# Fitting an antibody to a charged sheet and its neighboring loops

A surface that mixes charged and greasy side chains poses a chemical problem: a binder must cover the nonpolar parts without stranding the charges away from water. The target here, a desulfoferrodoxin ferrous iron-binding domain-containing protein from Bacteroidota, offered such a surface. Every structure and outcome below came from computer prediction, with nothing measured at the bench.

Target sequence: MKKIILPFIFLTLFALASKADPAKKVNLIYKSDTLSIEIVHPVKNANDHYIDLIIVLIDDKEFKTYKPKKQTNINAELMKIVIPKLKKGSEIVVKTRCNQFGNKNGSLDVQ

Starting antibody Fv: VH: EVQLLESGGGLVQPGGSLRLSCAASGFTVSKYFMSWVRQAPGKGLEWVSAISAGGGSTYYADSVKGRFTISRDNSKNTLYLQMNSLRAEDTAVYYCAKHGNGEYYWGQGTLVTVSS VL: DIQMTQSPSSLSASVGDRVTITCRASQSDDSFINWYQQKPGKAPKLLIYADFLRHSGVPSRFSGSGSGTDFTLTISSLQPEDFATYYCQQESDTPISTFGQGTKVEIK

Backbone model:
Amino acid sequence: MKKIILPFIFLTLFALASKADPAKKVNLIYKSDTLSIEIVHPVKNANDHYIDLIIVLIDDKEFKTYKPKKQTNINAELMKIVIPKLKKGSEIVVKTRCNQFGNKNGSLDVQ
Amino acid sequence: EVQLLESGGGLVQPGGSLRLSCAASGFTVSKYFMSWVRQAPGKGLEWVSAISAGGGSTYYADSVKGRFTISRDNSKNTLYLQMNSLRAEDTAVYYCAKHGNGEYYWGQGTLVTVSS
Amino acid sequence: DIQMTQSPSSLSASVGDRVTITCRASQSDDSFINWYQQKPGKAPKLLIYADFLRHSGVPSRFSGSGSGTDFTLTISSLQPEDFATYYCQQESDTPISTFGQGTKVEIK
Repeated sequence: MKKIILPFIFLTLFALASKADPAKKVNLIYKSDTLSIEIVHPVKNANDHYIDLIIVLIDDKEFKTYKPKKQTNINAELMKIVIPKLKKGSEIVVKTRCNQFGNKNGSLDVQ
Repeated sequence: EVQLLESGGGLVQPGGSLRLSCAASGFTVSKYFMSWVRQAPGKGLEWVSAISAGGGSTYYADSVKGRFTISRDNSKNTLYLQMNSLRAEDTAVYYCAKHGNGEYYWGQGTLVTVSS
Repeated sequence: DIQMTQSPSSLSASVGDRVTITCRASQSDDSFINWYQQKPGKAPKLLIYADFLRHSGVPSRFSGSGSGTDFTLTISSLQPEDFATYYCQQESDTPISTFGQGTKVEIK
């Protein structure tokens, strides 16, 4: 009889050493005078773990600051902001922070 | 109201050990990154250690790595710093700190003196 | 090894003066810069977070500015209670953070 040694799939505990849990990516689209912001931030509970600070900068000047108290859903924070008539070459920067720790920014040059 | 109360400081000889405690109230410790920051007499602030929300990750300054251990007890809502193999240069006021949402709170600190 | 270079290390100023303190951060685009005030025998007090946002209760004479690696704390009109030591701090995508060495603001 052959002994077959099968690889065991071990359940890896979430407690593996890793860096802070910031957003994974900040995706920005500006179209039809509207800035769409997707902050990719997978969480288990959107009421307890969320993006707690969102700063929108236009050409290095504060446009608006948001302080959410929960996340849109378990995968991301989602926002749409009307910003009329941005000129080509304007830079939009969105700075974000997780309530548990960690920063992630995105940027977009208006075409 | 957020409050952080450090304790466990004192006088200890080089090579000795101490455990610092930070009792927290007004928030749940396990939901936030928590850190230890120290200040030697007459010197600036030095980050020492941090622990992630959920406790999955711990981080240390090179000056303390291998000697200090950050931990927490969720049932007591308390953060700890175990300090082993203490050296004279570890003499400082030790603060615990809560991060998050524009609300950065520091305790009043506890003094650790390492002297023969 | 992350470095924050803060300048000047000390300055003397009179009440009513405009005071400017600078920090150069060693790390990149995901940084937030915080500014703290510390008086002798007290814990640090947060003034500015996320580069330019004033913490609750902080007077409007305090402002933060900067981008990239160069950041500034400005006190537009120094008051008697503002004589203290000021620290910048870098936060990033990791919990490893670094403080500047401090700037002592003294009465002239």

Numbering runs sequentially along each chain. Antibody residues are marked heavy or light, and all others belong to the target.

In the starting design, the first lead, heavy F33 lay against the target's Q100 and F101. Light F32 rested on K95, R97 and N103, and light F52 on I55, L57 and E62. Light D30 and light D51 formed salt bridges with K104 and K95, respectively.

## Trial 1: heavy Y32N, light F32Y

Heavy Y32N with light F32Y lowered predicted affinity. Heavy Y32 had only grazed N99, whereas light F32 had covered strand residues K95, R97 and N103. An added hydroxyl may have fitted poorly there, but the variant had no reliable pose in which to check.

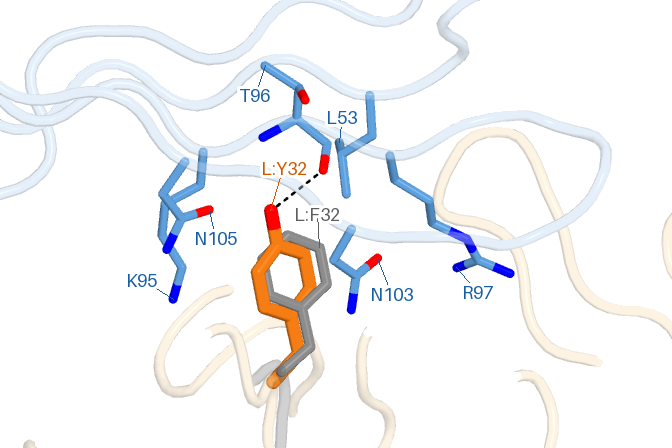
Light F32Y near target K95, R97 and N103, with the old side chain gray, the new one orange and target residues blue. Throughout, dashed lines are the polar contacts of just the one model drawn; the text follows the consensus of the predictions, so the two can differ.

## Trial 2: light A50L, light F52S

Predicted affinity fell steeply with light A50L and F52S, both in CDR-L2, and the pose became uncertain. Serine could hardly replace a ring spread over I55, L57 and E62, while leucine may have crowded the spot where alanine had brushed target L53 and I55.

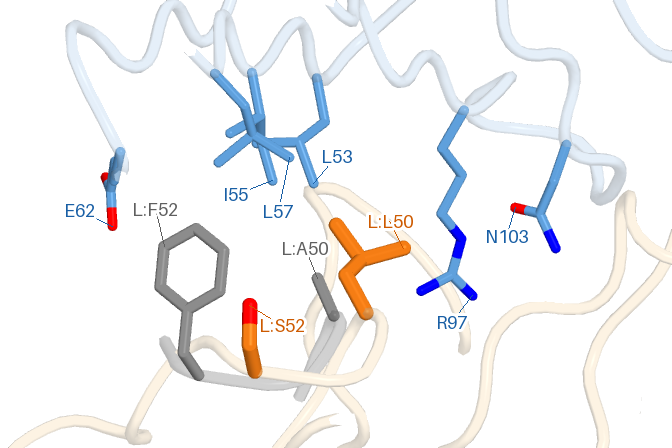
Light A50L and F52S beside target L53, I55, L57 and E62.

## Trial 3: heavy F33Y, heavy H99Y

Heavy F33Y and H99Y raised predicted affinity greatly, and this variant became the current lead. Heavy Y33 preserved the packing on Q100 and F101. In CDR-H3, where histidine had made no lasting contact, heavy Y99 joined it against the same residues. The extra aromatic coverage plausibly outweighed a lost hydrogen bond from heavy Y104 to R97, although neither substitution was tested alone.

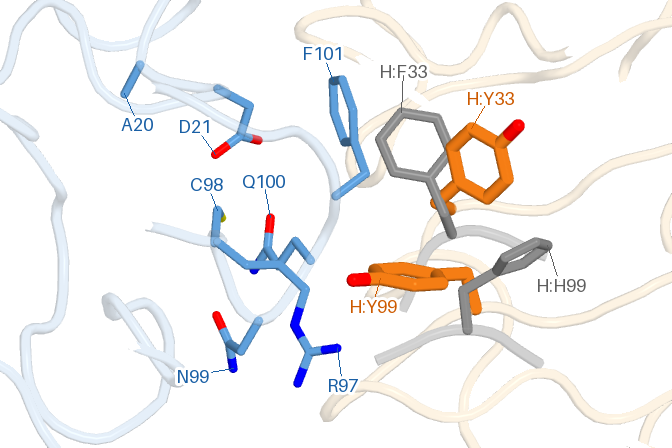
Heavy F33Y and H99Y around target Q100 and F101.

## Trial 4: heavy S52R, heavy A53K

The pairing of heavy S52R and A53K was expected to hurt badly. In CDR-H2, arginine reached D21 for a salt bridge that serine could not make, and lysine turned a glancing touch on Q100 into packing and a backbone hydrogen bond. Light D29 lost its bond to N105, but the contacts did not explain so large a setback.

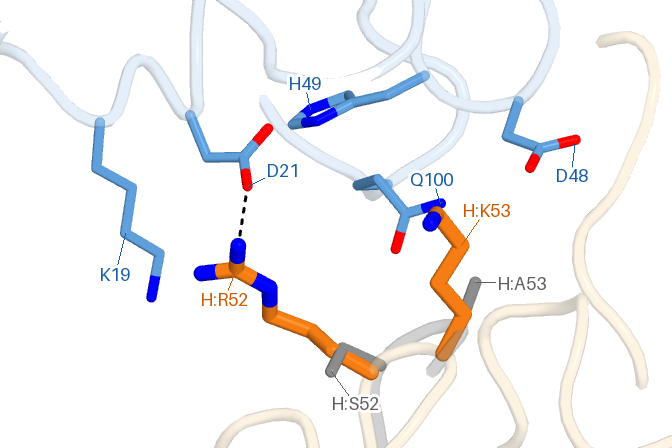
Heavy S52R and A53K near target D21 and Q100, with the old binder laid onto the new pose.

## Trial 5: heavy G100D, light Y49N

With heavy G100D and light Y49N, predicted affinity held about level, so the current lead stayed. Aspartate merely skimmed N99, as glycine had. At framework position light 49, asparagine gave up packing on target L53 and a hydrogen bond to K67, but bonded to R97. Heavy N101 also engaged D52 and R97, so gains may have balanced losses.

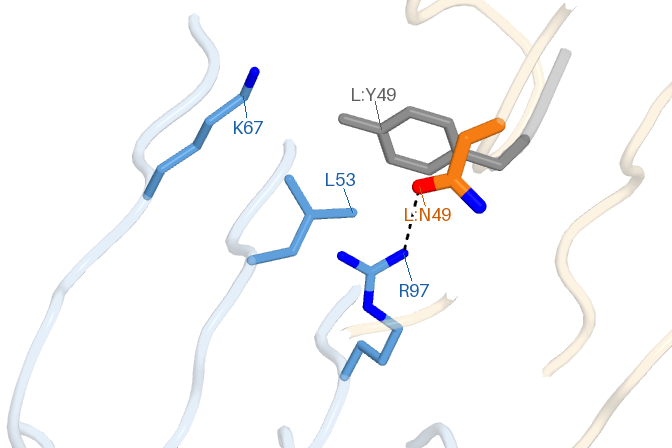
Light Y49N among target L53, K67 and R97.

## Trial 6: heavy Y33W, light D30P

Heavy Y33W plus light D30P sent predicted affinity sharply down, leaving no dependable pose. Light D30 had paired with K104 and hydrogen-bonded to N103 and N105. Proline lacks both the charge and a backbone NH, and the larger tryptophan may also have sat poorly against Q100 and F101.

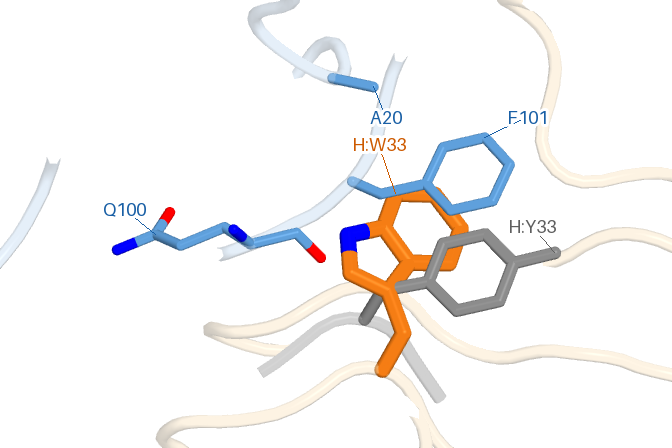
Heavy Y33W beside target A20, Q100 and F101.

## Trial 7: light T94S, light S97V

Light T94S and S97V were expected to help, and both entered the current lead. These CDR-L3 positions went from no stable contact to lightly touching F101, whose ring would suit a nonpolar valine. Elsewhere, heavy N101 gained hydrogen bonds to D52 and R97, and light F32 shifted from R97 toward I55. The benefit may have been partly indirect.

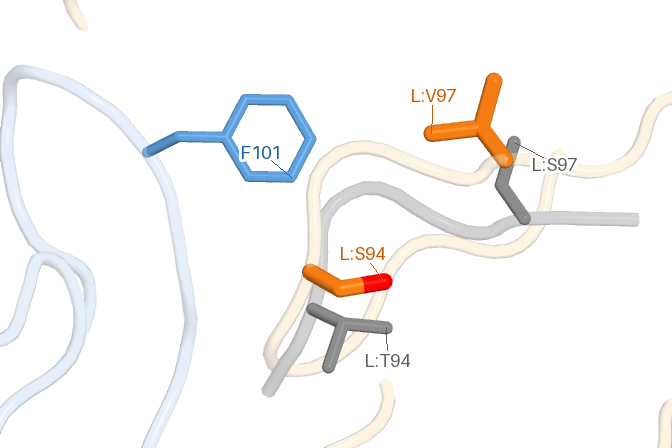
Light T94S and S97V next to target F101.

## Trial 8: heavy Y33D, heavy Y99E

A large drop in predicted affinity followed heavy Y33D and Y99E. Both tyrosines had pressed against Q100 and F101, and heavy Y33 had by then also hydrogen-bonded to D21. No convincing pose emerged, probably because the carboxylates removed aromatic packing and brought negative charge near D21.

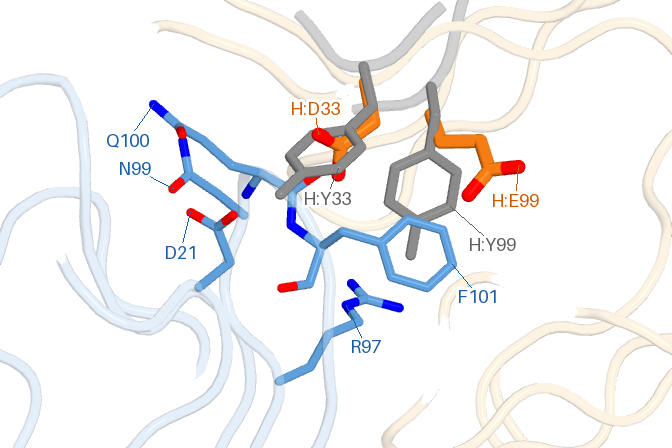
Heavy Y33D and Y99E near target D21, Q100 and F101, with the variant laid onto the earlier design's pose.

## Trial 9: heavy Y33W, light Y49L

Together, heavy Y33W and light Y49L were expected to hurt severely. Tryptophan still covered Q100 and F101 and bonded to the Q100 backbone, but lost D21. Leucine kept target L53 but could not hydrogen-bond to K67. Heavy N101 also released D52 and R97, suggesting that the larger ring or the missing hydroxyls had disturbed the wider fit.

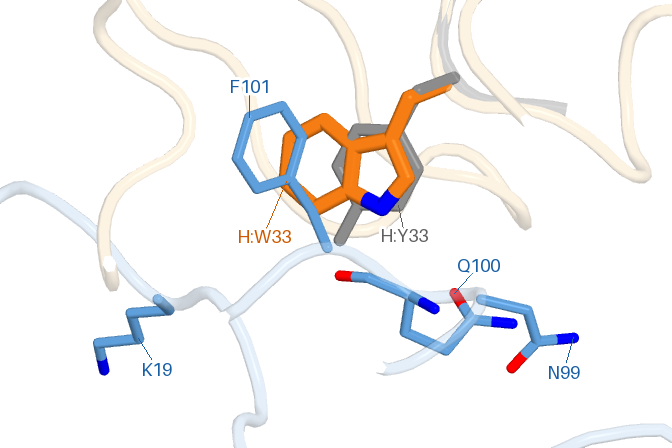
Heavy Y33W near target Q100 and F101, with the old binder laid onto the new pose.

## Trial 10: heavy G102L, light E91A

Heavy G102L and light E91A cut predicted affinity heavily, and the complex could not be placed with confidence. Glycine had sat close to D52 and R97, perhaps leaving no room for leucine. Light E91 had only brushed R97, F101 and N103, but its charge may have complemented the arginine.

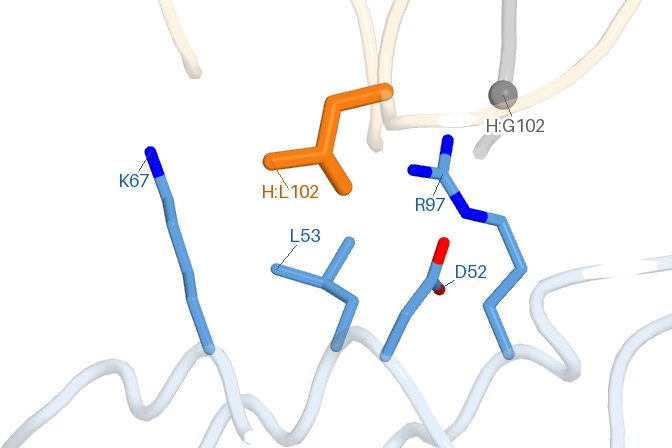
Heavy G102L near target D52 and R97.

## Trial 11: light L53M, light S92P

Predicted affinity ended far lower after light L53M and S92P. Leucine had packed against target L53 and I55, whereas methionine only skimmed I55, E62 and T65. Light S92 had hydrogen-bonded to N103, including backbone to backbone. Proline lost those bonds, plausibly because it cannot donate one.

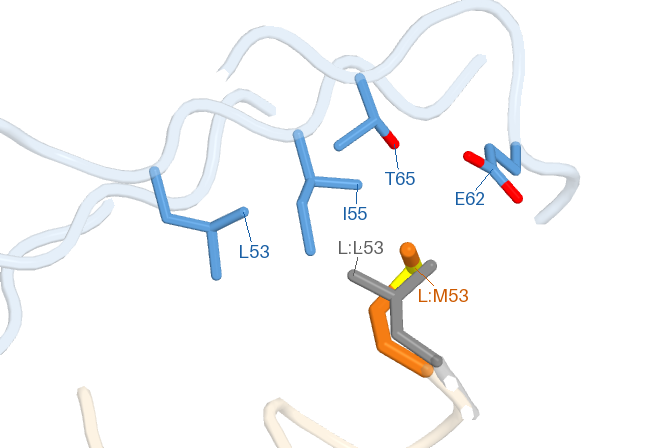
Light L53M beside target L53, I55, E62 and T65.

## Trial 12: heavy Y99M, light D30Q

Combining heavy Y99M with light D30Q was expected to hurt greatly. Glutamine retained the bonds to N103 and N105, though not the negative charge near K104. Methionine made no lasting contact where tyrosine had covered Q100 and F101, which made the missing ring the likelier cause.

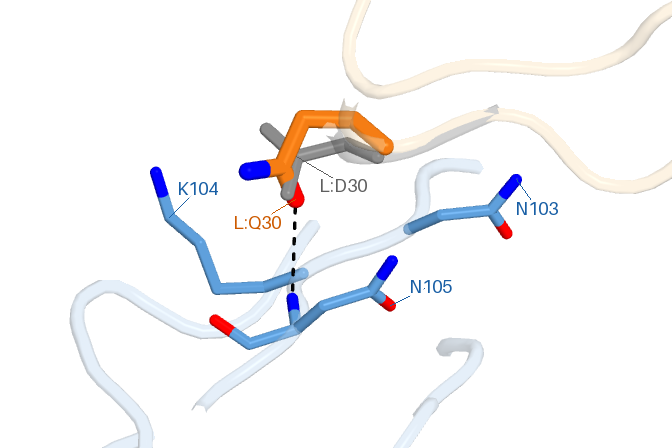
Light D30Q alongside target N103, K104 and N105.

## Trial 13: light F32L, light D93G

Under light F32L and D93G, predicted affinity declined. Leucine kept K95 and N103 and picked up R97, but lost target L53 and I55, perhaps for lack of the ring's reach. Glycine, like aspartate, made only faint contacts around P22, and heavy Y33 slipped off D21 and Q100.

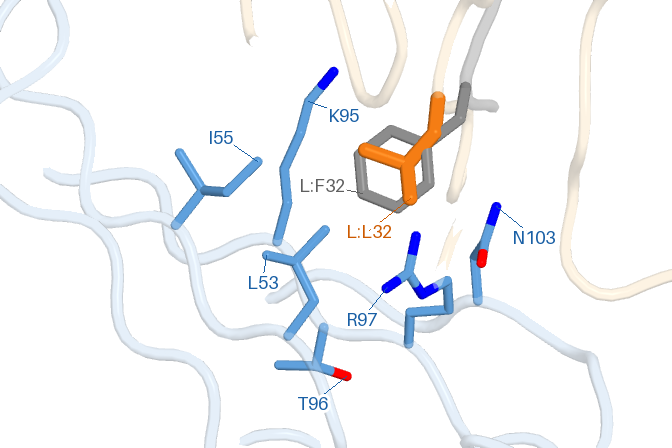
Light F32L among target L53, I55, K95, R97 and N103.

## Trial 14: heavy K31L, light L53N

Heavy K31L with light L53N brought a marked fall in predicted affinity. Heavy position 31 stayed peripheral, near Q100. Asparagine, like methionine earlier, lost leucine's packing on target L53 and I55, suggesting that this patch preferred a branched, nonpolar partner.

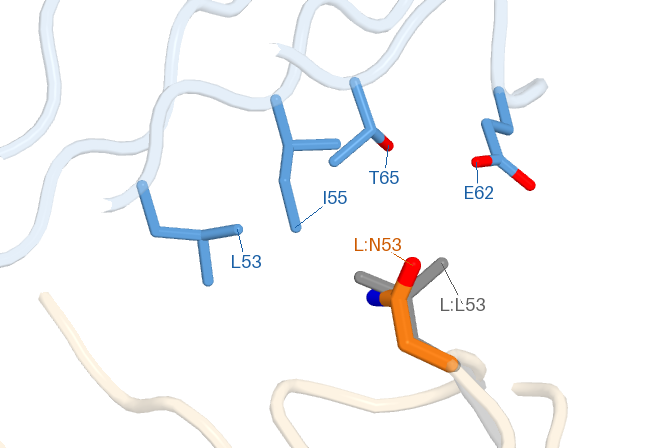
Light L53N near target L53, I55, E62 and T65.

## Trial 15: heavy Y33D, light F32E

Predicted affinity plunged with heavy Y33D and light F32E, and no trustworthy pose remained. Aspartate replaced the ring on D21, Q100 and F101, and glutamate the ring on target L53, I55, K95 and N103. Any attraction to nearby positive charges apparently could not repay the lost packing.

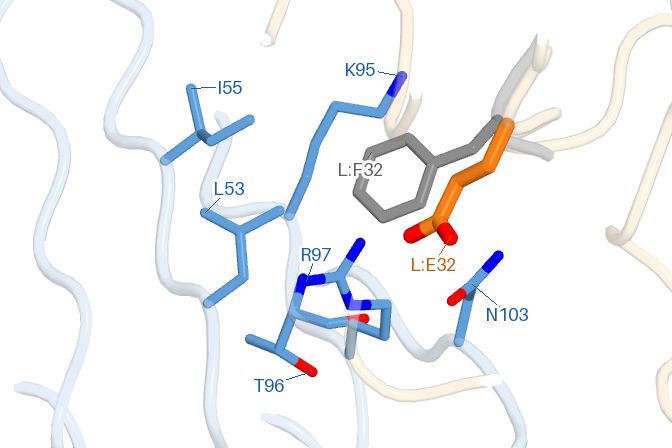
Light F32E near target I55, K95 and R97, with the variant laid onto the earlier design's pose.

## Trial 16: heavy Y104F, light P95A

Heavy Y104F and light P95A lifted predicted affinity, and both were kept. Heavy position 104 still only grazed F101. Light P95 had packed on F101, whereas alanine rested on A20 and bonded backbone to backbone with S18, possibly through its newly available NH. Heavy Y59 also engaged S18 and K19. These gains seemingly outweighed heavy Y33 letting go of D21 and Q100.

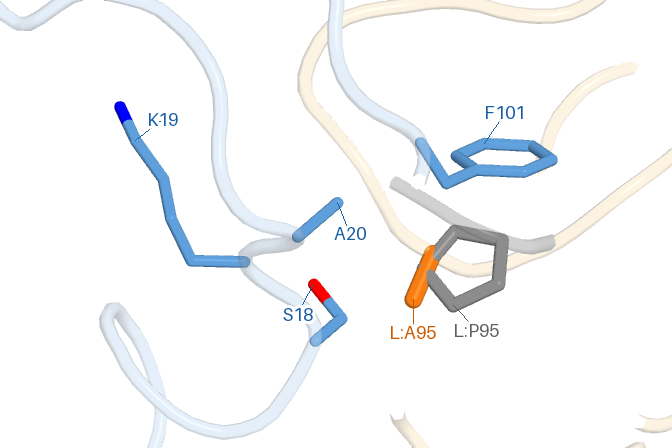
Light P95A among target S18, K19, A20 and F101.

## The final design

The best design came from trial 16, with a confidently modelled interface and far higher predicted affinity than the start. It carried heavy F33Y, H99Y and Y104F, and light T94S, P95A and S97V.

Final sequence: VH: EVQLLESGGGLVQPGGSLRLSCAASGFTVSKYYMSWVRQAPGKGLEWVSAISAGGGSTYYADSVKGRFTISRDNSKNTLYLQMNSLRAEDTAVYYCAKYGNGEFYWGQGTLVTVSS VL: DIQMTQSPSSLSASVGDRVTITCRASQSDDSFINWYQQKPGKAPKLLIYADFLRHSGVPSRFSGSGSGTDFTLTISSLQPEDFATYYCQQESDSAIVTFGQGTKVEIK

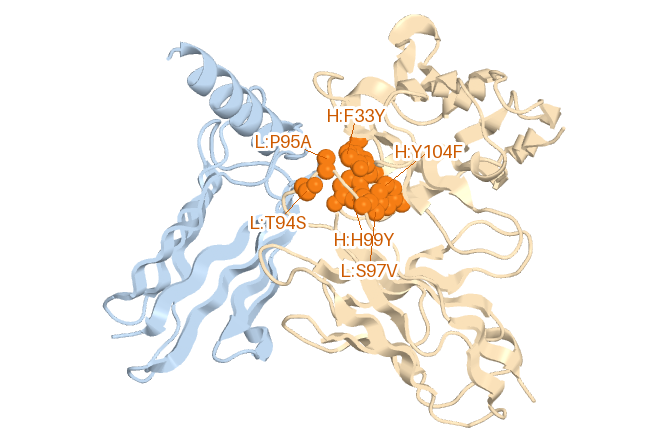
The whole final complex, with the target pale blue, the binder pale orange and side chains that differ from the start as orange spheres.

## What this target wants from a binder

Substitutions came in pairs, so individual preferences remained inferences. The predictions favored tyrosines at heavy 33 and 99 against the target's Q100–F101 region, with valine at light 97 also meeting F101. Over the strand face around I55, they favored phenylalanines at light 32 and 52 and leucine at light 53.

Polar contacts framed this packing. Aspartates at light 30 and 51 paired with K104 and K95, and heavy N101 bonded to D52 and R97. In CDR-L3, the predictions favored serine at light 92, bonding to N103, and small residues at light 94 and 95 beside S18–A20.

They argued against acids or smaller side chains in place of the central rings, tryptophan at heavy 33, and proline at light 30 or 92. Added bulk at light 50 or heavy 102, and long cations at heavy 52 and 53, also looked risky, even when a new salt bridge formed.